The binder, a nanobody, covered a largely acidic helix face and the neighbouring strand of 6,7-dimethyl-8-ribityllumazine synthase from Bacteroidales. All structures and binding outcomes here were computed, and none came from an assay.

Target sequence: MSTILNTNGTALQVPQLMPQADGRFIIITADWNPKVTYALRDGATDVLEKAGVKPENIVCLSVPGTVELVNAAAVAIDSVKNGMPTAAVIVIGCVIRGDTPHFDYVCQIAAQGTAELNAKGKAPVIFGVLTVDNLQQALDRAGGVLGNKGAEAACAAIYMANFPHLL

Starting binder: EVQLVESGGGVVQPGGSLRLSCAASGSIKSDNKMAWYRQAPGKQRELVALIYSYGGTDSADSVKGRFTISRVNAKDTVYLQMNSLRPEDTALYYCYMRQYSGGYSEHYWGQGTLVTVSS

This is the structural model for those sequences.
């Protein structure tokens, strides 16, 4: 029970956080589509806790929508609180295709903005944004039959937080 | 600032049933996870079953098919229906809640309710 599944139904392997990689794991969640995004955040939080990240180092903040994730992440990657720098940022959102081209622009902003932040080589920014045609596709990936993409994102966050210390 | 109060524990024969209740009070956020953990003498505390505010559940392999977790959000109450009880289910059962406030997760524990399964 405690087994978190990935999208192909196999057990999700949660990496162990290295002592040298200790830092703040900042989950930034878009409030738009909260039934989806809060489930993704819960999955991410579950993974971070299972990996032994201290509660004071799991930061959960909200922004109005997926577009706001990039600016929040940009501020978060440089942040320090009580001497503790950012180990990783996880951006969580859900964009559901509507009847206007808004979907494509929001998805492009989030994907391109995340890529630009990561190319700076600072704290990793993990892309936990679902881009789907309908709500059921999102629910399937937010704790449904296809696993929890937020949990997978948190595993990636731990891995990437460790990565500089493996060099 | 959240209090969790368990009830429903007791002594029962093998094969019997019990229903545990946990009432939450205080500064409760609608978006939370509730769970039941248990701890037998000399053993580590283990997760029994969990339930999210959106209704998703999971449970330990050792209790699947026998225990069912449910919740009534309007009452901030979670339940554990325990059927086909076995002596190895004997433990102190704890209610747990995780919620988000002030940019962090908060973790709350009840004091526990004792379940004893013996013939």
């Amino acid at each position: 029970m405690s087994t978190i599944l990935n999208t192909n139904g196999t057990a999700l392997q949660v990496p162990q956080l290295m002592p040298q990689a200790d830092g703040r794991f900042i989950i930034i969640t878009a409030d738009w589509n909260p039934k989806v995004t809060y489930a993704l955040r819960d999955g991410a939080t579950d993974v971070l806790e299972k990996a032994g990240v201290k509660p004071e180092n799991i930061v959960c903040l909200s922004v109005p929508g997926t577009v706001e994730l990039v600016n929040a992440a940009a501020v978060a990657i440089d942040s320090v609180k009580n001497g503790m720098p950012t180990a990783a940022v996880i951006v969580i959102g859900c964009v559901i295709r509507g009847d206007t081209p808004h979907f494509d622009y929001v998805c492009q902003i989030a994907a391109q903005g995340t890529a630009e932040l990561n190319a700076k080589g600072k704290a990793p920014v993990i892309f936990g944004v679902l881009t789907v045609d309908n709500l059921q596709q999102a629910l399937d990936r937010a704790g449904g039959v296809l696993g929890n993409k937020g949990a997978e994102a948190a595993c990636a966050a731990i891995y990437m937080a460790n990565f500089p210390h493996l060099l | 600032e959240v209090q969790l109060v368990e009830s429903g524990g007791g002594v029962v024969q093998p094969g019997g049933s019990l229903r545990l209740s946990c009432a939450a009070s205080g500064s409760i956020k609608s978006d939370n996870k509730m769970a039941w953990y248990r701890q037998a003498p000399g053993k580590q505390r283990e997760l029994v079953a969990l339930i999210y505010s959106y209704g998703g559940t999971d449970s330990a392999d050792s209790v699947k098919g026998r225990f069912t977790i449910s919740r009534v959000n309007a009452k901030d109450t979670v339940y554990l229906q325990m059927n086909s009880l076995r002596p190895e289910d004997t433990a102190l059962y704890y209610c747990y809640m995780r919620q988000y406030s002030g940019g962090y997760s908060e973790h709350y524990w009840g004091q526990g309710t004792l379940v004893t399964v013996s013939s």

Numbering runs sequentially along each chain, without an antibody scheme. Substitutions were always in the binder, and each mutant was compared with the template, the best design up to then.

## Mutant 1: Y52F+H107N

The predicted effect of Y52F+H107N was neutral for binding. In CDR2, F52 gave up tyrosine's hydrogen bond to target D46 but lay against target D42 and D46. In CDR3, N107 bonded to the target's P55 backbone instead of E49. The binder shifted, and neither substitution was kept.

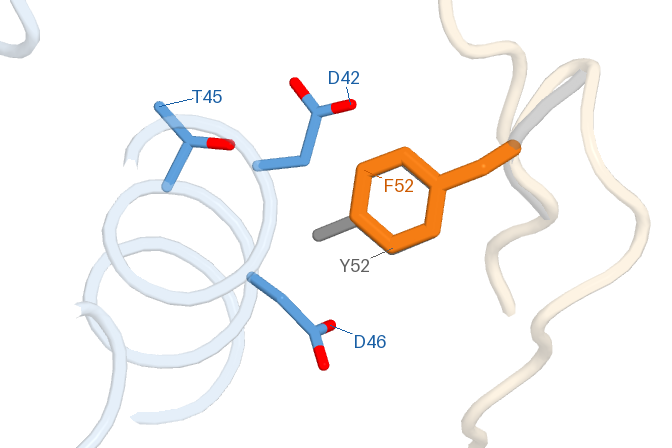
Y52F near target D42, T45 and D46, with the old binder overlaid on the new pose (old side chain gray, new orange, target residues blue). The close-ups each come from a single predicted structure, whose polar contacts are dashed; the discussion ignores those that don't recur across predictions.

## Mutant 2: K33R+Y52H

Modelling flagged K33R+Y52H for a possible affinity loss. In CDR1, R33 added a salt bridge with target E49 to lysine's with D46, and H52 still hydrogen-bonded to target D46. However, the binder moved and its R98 lost salt bridges to target D42 and D46, which may have outweighed the gain.

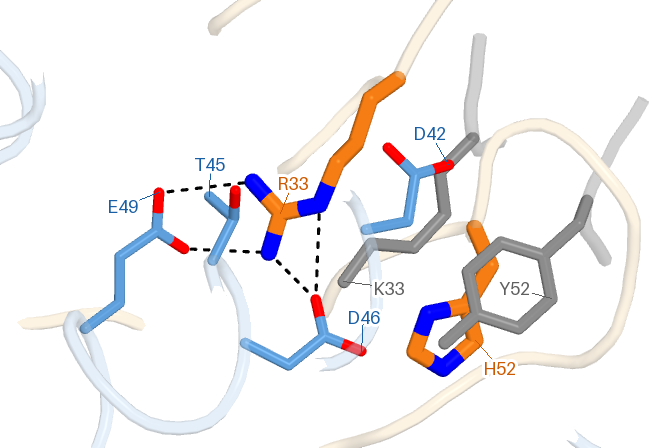
K33R+Y52H with target D42, T45, D46 and E49.

## Mutant 3: S59T+R98K

S59T+R98K was predicted to leave binding as it was. In CDR3, K98 preserved arginine's salt bridges to target D42, D46 and E49, suggesting that either positive side chain suited this acidic patch. Binder position 59 lost only a glancing contact with target M1. The template stayed unchanged.

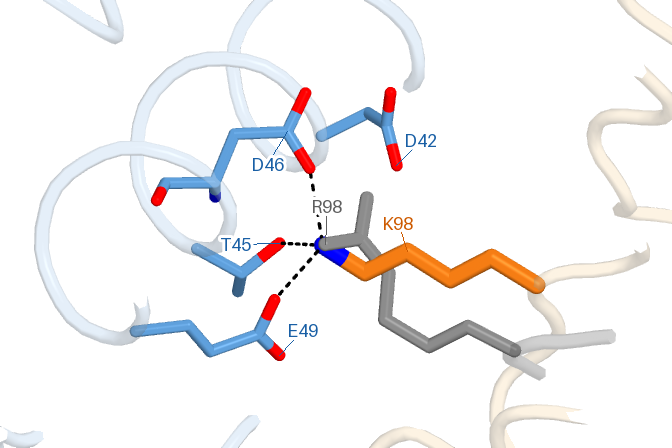
R98K with target D42, T45, D46 and E49.

## Mutant 4: K33V

According to the structural model, K33V decreased binding. The short, uncharged valine made no lasting target contact, whereas lysine had paired with target D46. The binder shifted, bringing its D58 near that same acid. Both changes plausibly cost something in this template.

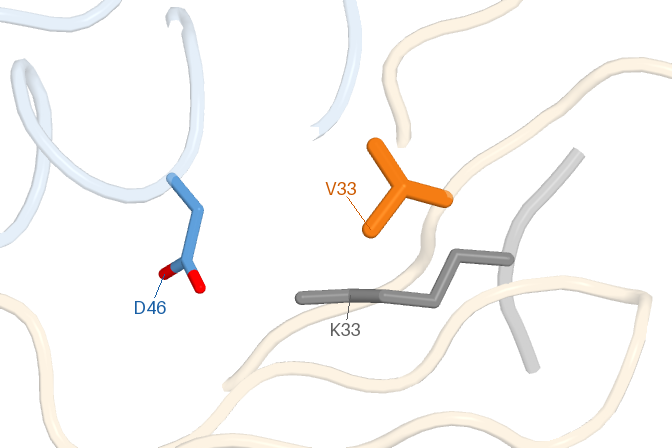
K33V beside target D46.

## Mutant 5: Y100K

The computed effect of Y100K was strongly unfavorable for binding. In CDR3, Y100 had rested on target R41, T45 and C60 and hydrogen-bonded to D42 and T45. The mutant could not be placed reliably, perhaps because lysine removed a broad ring and brought positive charge near target R41.

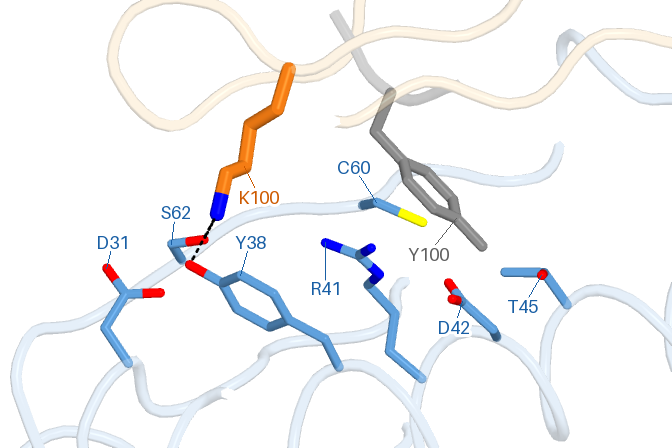
Y100K amid target D31, Y38, R41, D42, T45, C60 and S62.

## Mutant 6: D58I

Modelling marked D58I as probably making no difference to affinity. This CDR2 aspartate had leaned on target M1, and isoleucine found no regular partner. That contact apparently mattered little, and D58 was retained.

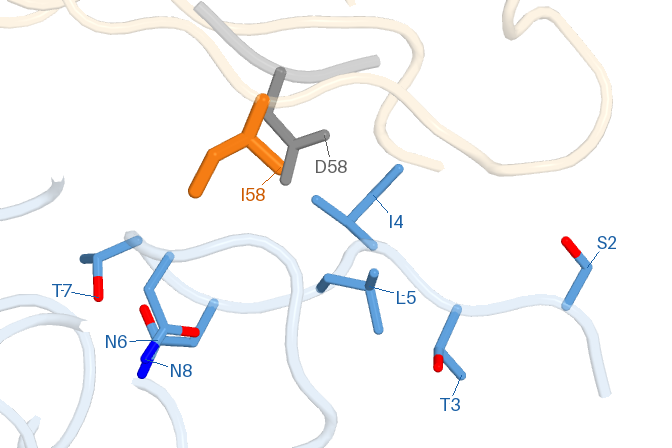
D58I near the target's N-terminal stretch, S2 to N8.

## Mutant 7: D31W+R98M

D31W+R98M was predicted to weaken binding greatly. Binder D31 had paired with target R41, and binder R98 with target D42, D46 and E49. Neither replacement could form salt bridges, a likely reason that no dependable pose emerged, though their shares could not be separated.

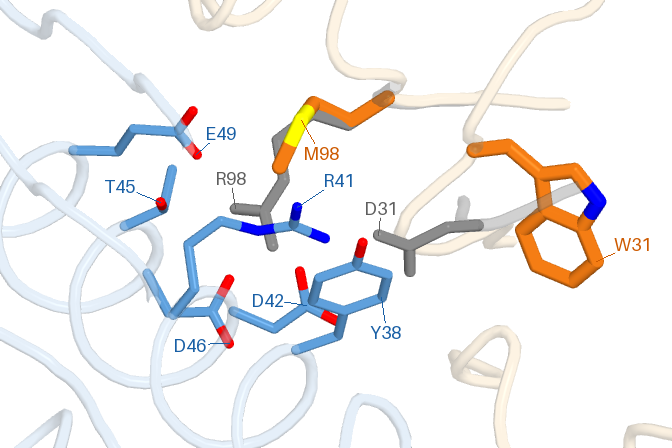
D31W+R98M laid onto the earlier pose, with target Y38, R41, D42, T45, D46 and E49.

## Mutant 8: S105R

In the structural model, S105R sharply decreased binding. The CDR3 serine had only brushed target E49 and I58, yet the mutant's placement was uncertain. Those contacts did not explain the loss, although arginine may have been too bulky.

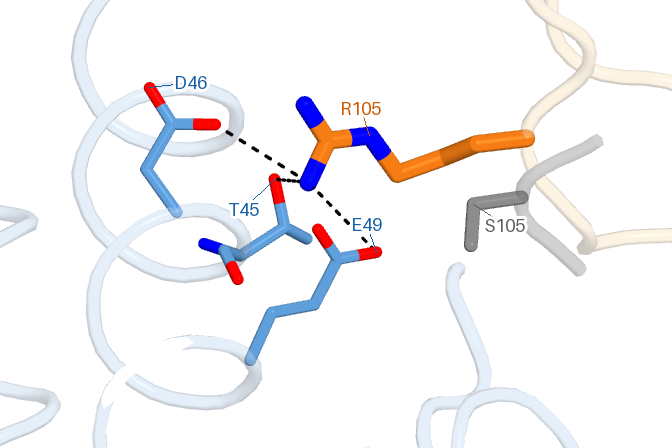
S105R near target T45, D46 and E49.

## Mutant 9: S30D+Y52F

The predicted effect of S30D+Y52F was favorable for binding, and it became the template. CDR1 position 30 had no stable target contact before or after. F52 stayed against target D42 without the hydrogen bond to D46. As the binder shifted, its K33 switched from target D46 to T45 and E49, and its framework Y37 reached target P55. Y52F had been neutral alongside H107N, and the contacts left the source of this gain unclear.

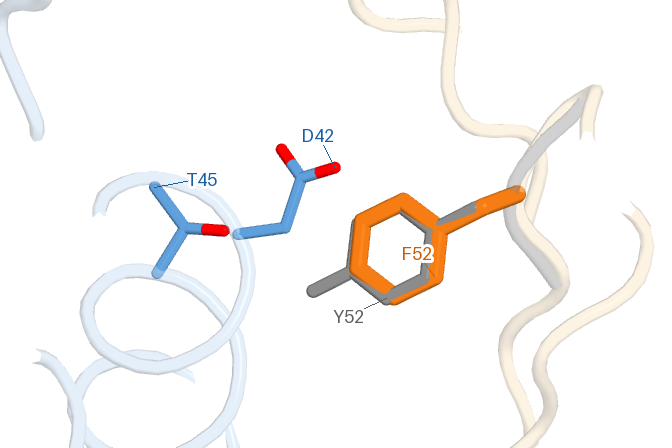
Y52F with target D42 and T45, the old binder overlaid on the new pose.

## Mutant 10: L50T+R98Y

Modelling flagged L50T+R98Y for a large affinity loss. In CDR2, T50 only grazed target D46, where leucine had packed. Y98 lay against target T45, I58 and C60 but gave up the salt bridge to E49, and binder G103 lost its backbone bond to target S62. The added packing apparently could not compensate.

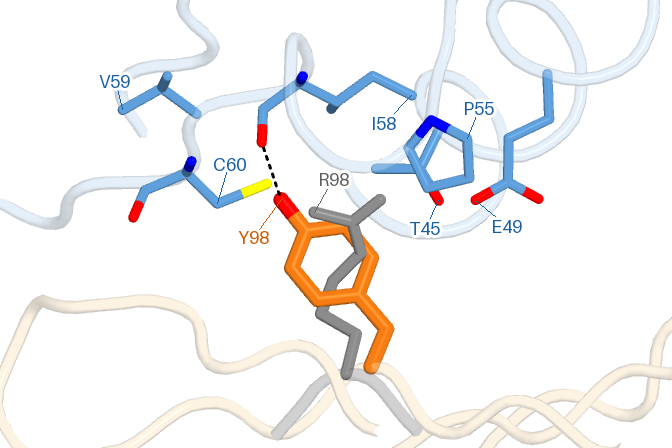
R98Y with target T45, E49, P55, I58, V59 and C60.

## Mutant 11: Y100R+Y104R

Y100R+Y104R was expected to weaken binding severely, and the model found no trustworthy pose. Y100 had rested on target R41 and C60, while Y104 only skimmed target C60 and L61. As with Y100K, positive charge replacing the ring near target R41 was a plausible cause, though Y104R may have contributed.

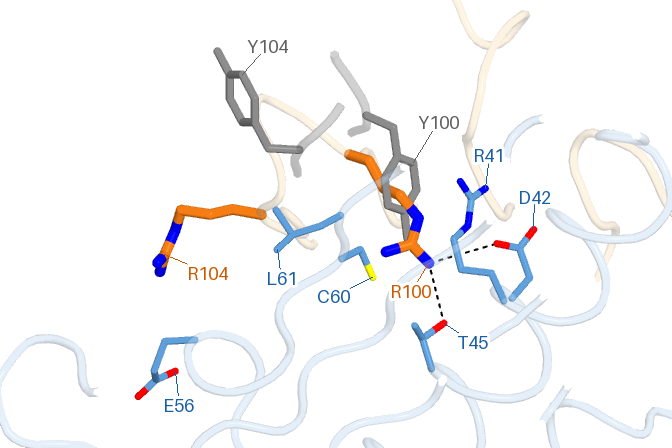
Y100R+Y104R with target R41, D42, T45, E56, C60 and L61.

## Mutant 12: Y54R

According to the model, Y54R increased binding, and it was carried forward. The CDR2 tyrosine had made little contact with target D42, whereas arginine formed a salt bridge with it. This attraction seemingly outweighed the like charge of nearby target R41.

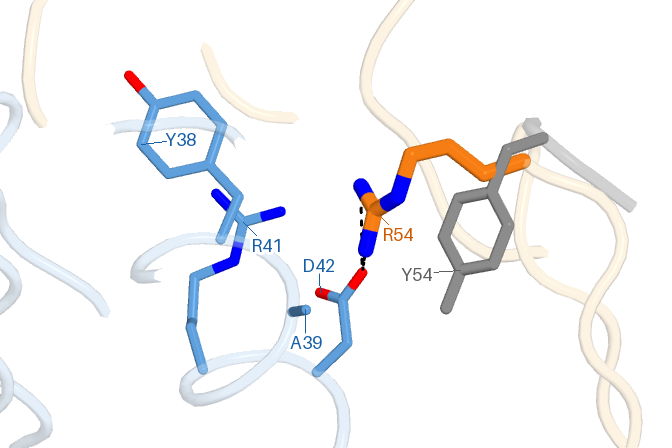
Y54R with target Y38, A39, R41 and D42.

## Mutant 13: L50Y

The computed effect of L50Y was unfavorable for binding. Tyrosine kept leucine's packing on target D46 and added a hydrogen bond to it. However, binder Y37, L47 and D58 lost contacts with target E49, K50 and D46, respectively, suggesting that the larger ring disturbed its neighbours.

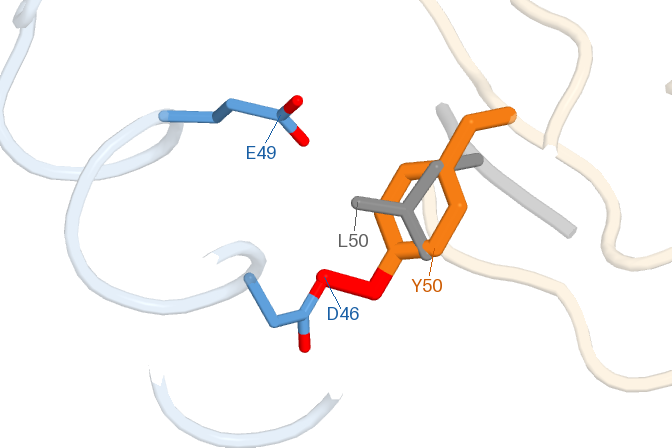
L50Y with target D46 and E49.

## Mutant 14: K33V+G102R

Modelling flagged K33V+G102R for a possible affinity gain, and it became the template. V33 gave up lysine's bonds to target T45 and E49. In CDR3, R102 formed a salt bridge with the target's loop residue D31, where glycine had had no partner. Binder L50, F52 and R54 gained packing on target E49, D46 and Y38, respectively. K33V alone had hurt in an earlier pose, which pointed toward G102R, but no mutant isolated it.

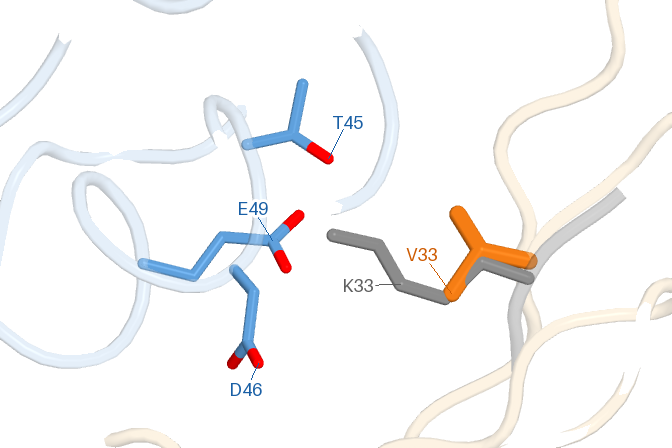
K33V with target T45, D46 and E49.

## Mutant 15: R54E+R98V

R54E+R98V was predicted to weaken binding greatly, leaving no credible pose. R54 had lain against target Y38, and R98 had paired with target E49. Removing both positive charges and adding a negative one probably suited the acidic helix poorly.

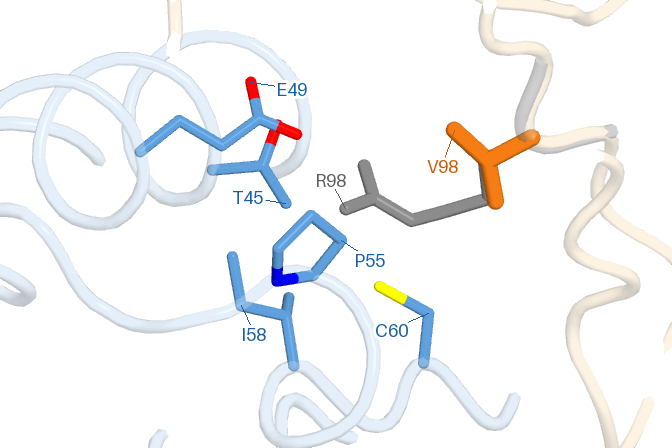
R98V laid onto the earlier pose, with target T45, E49, P55, I58 and C60.

## Mutant 16: S105A

In the structural model, S105A left binding essentially unaffected. Alanine lost the serine hydroxyl's bond to the target's C60 backbone but kept the bond between the two main chains, suggesting that the hydroxyl was dispensable. S105 was retained.

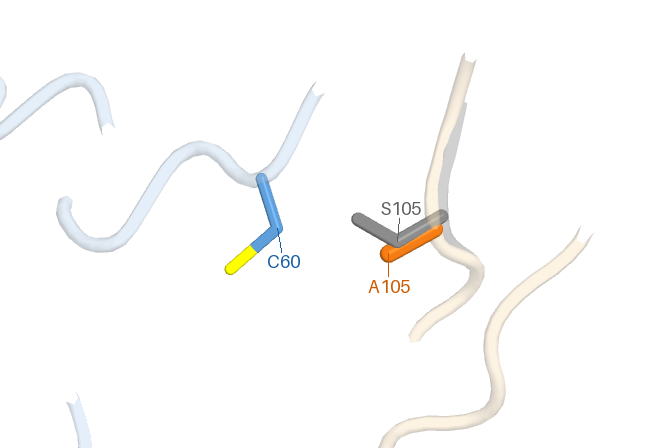
S105A beside target C60.

## The best design

Mutant 14 was the best overall, carrying S30D+K33V+Y52F+Y54R+G102R. It had a confidently modelled interface and was predicted to bind far better than the starting binder.

Final binder: EVQLVESGGGVVQPGGSLRLSCAASGSIKDDNVMAWYRQAPGKQRELVALIFSRGGTDSADSVKGRFTISRVNAKDTVYLQMNSLRPEDTALYYCYMRQYSRGYSEHYWGQGTLVTVSS

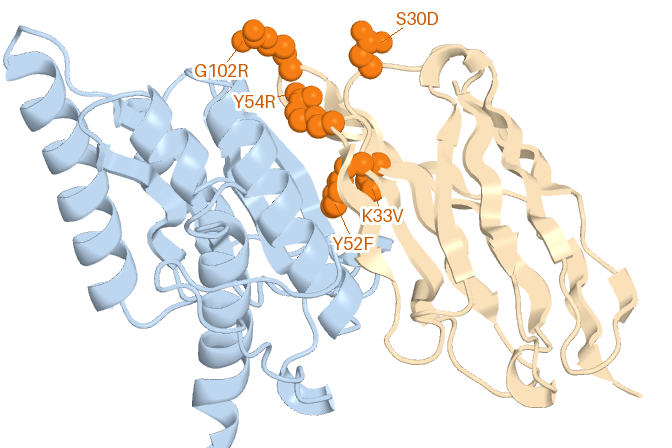
The final complex, with the target pale blue, the binder pale orange and the substituted side chains as orange spheres.

## What the predictions favored

CDR3 carried much of the final interface. The predictions favored an aromatic ring at binder position 100, against target R41 and C60, and a positive side chain at 98, facing target E49. Every mutant lacking that charge fared much worse, though each had a second substitution. Binder R102 paired with target D31, while binder G103 and S105 bonded through their backbones to target S62 and C60. Small residues suited position 105.

Along the helix, the favored binder had D31 opposite target R41, leucine at 50 against target E49, and phenylalanine at 52 over target D42 and D46. Arginine was preferred to tyrosine at 54, although it ended up on target Y38 without its earlier salt bridge. Binder Y37, Y96 and W109 gathered around target P55.

The predictions argued against positive charge at binder position 100, arginine at 105, tyrosine at 50, and removing positive charge from the acidic face without a compensating contact.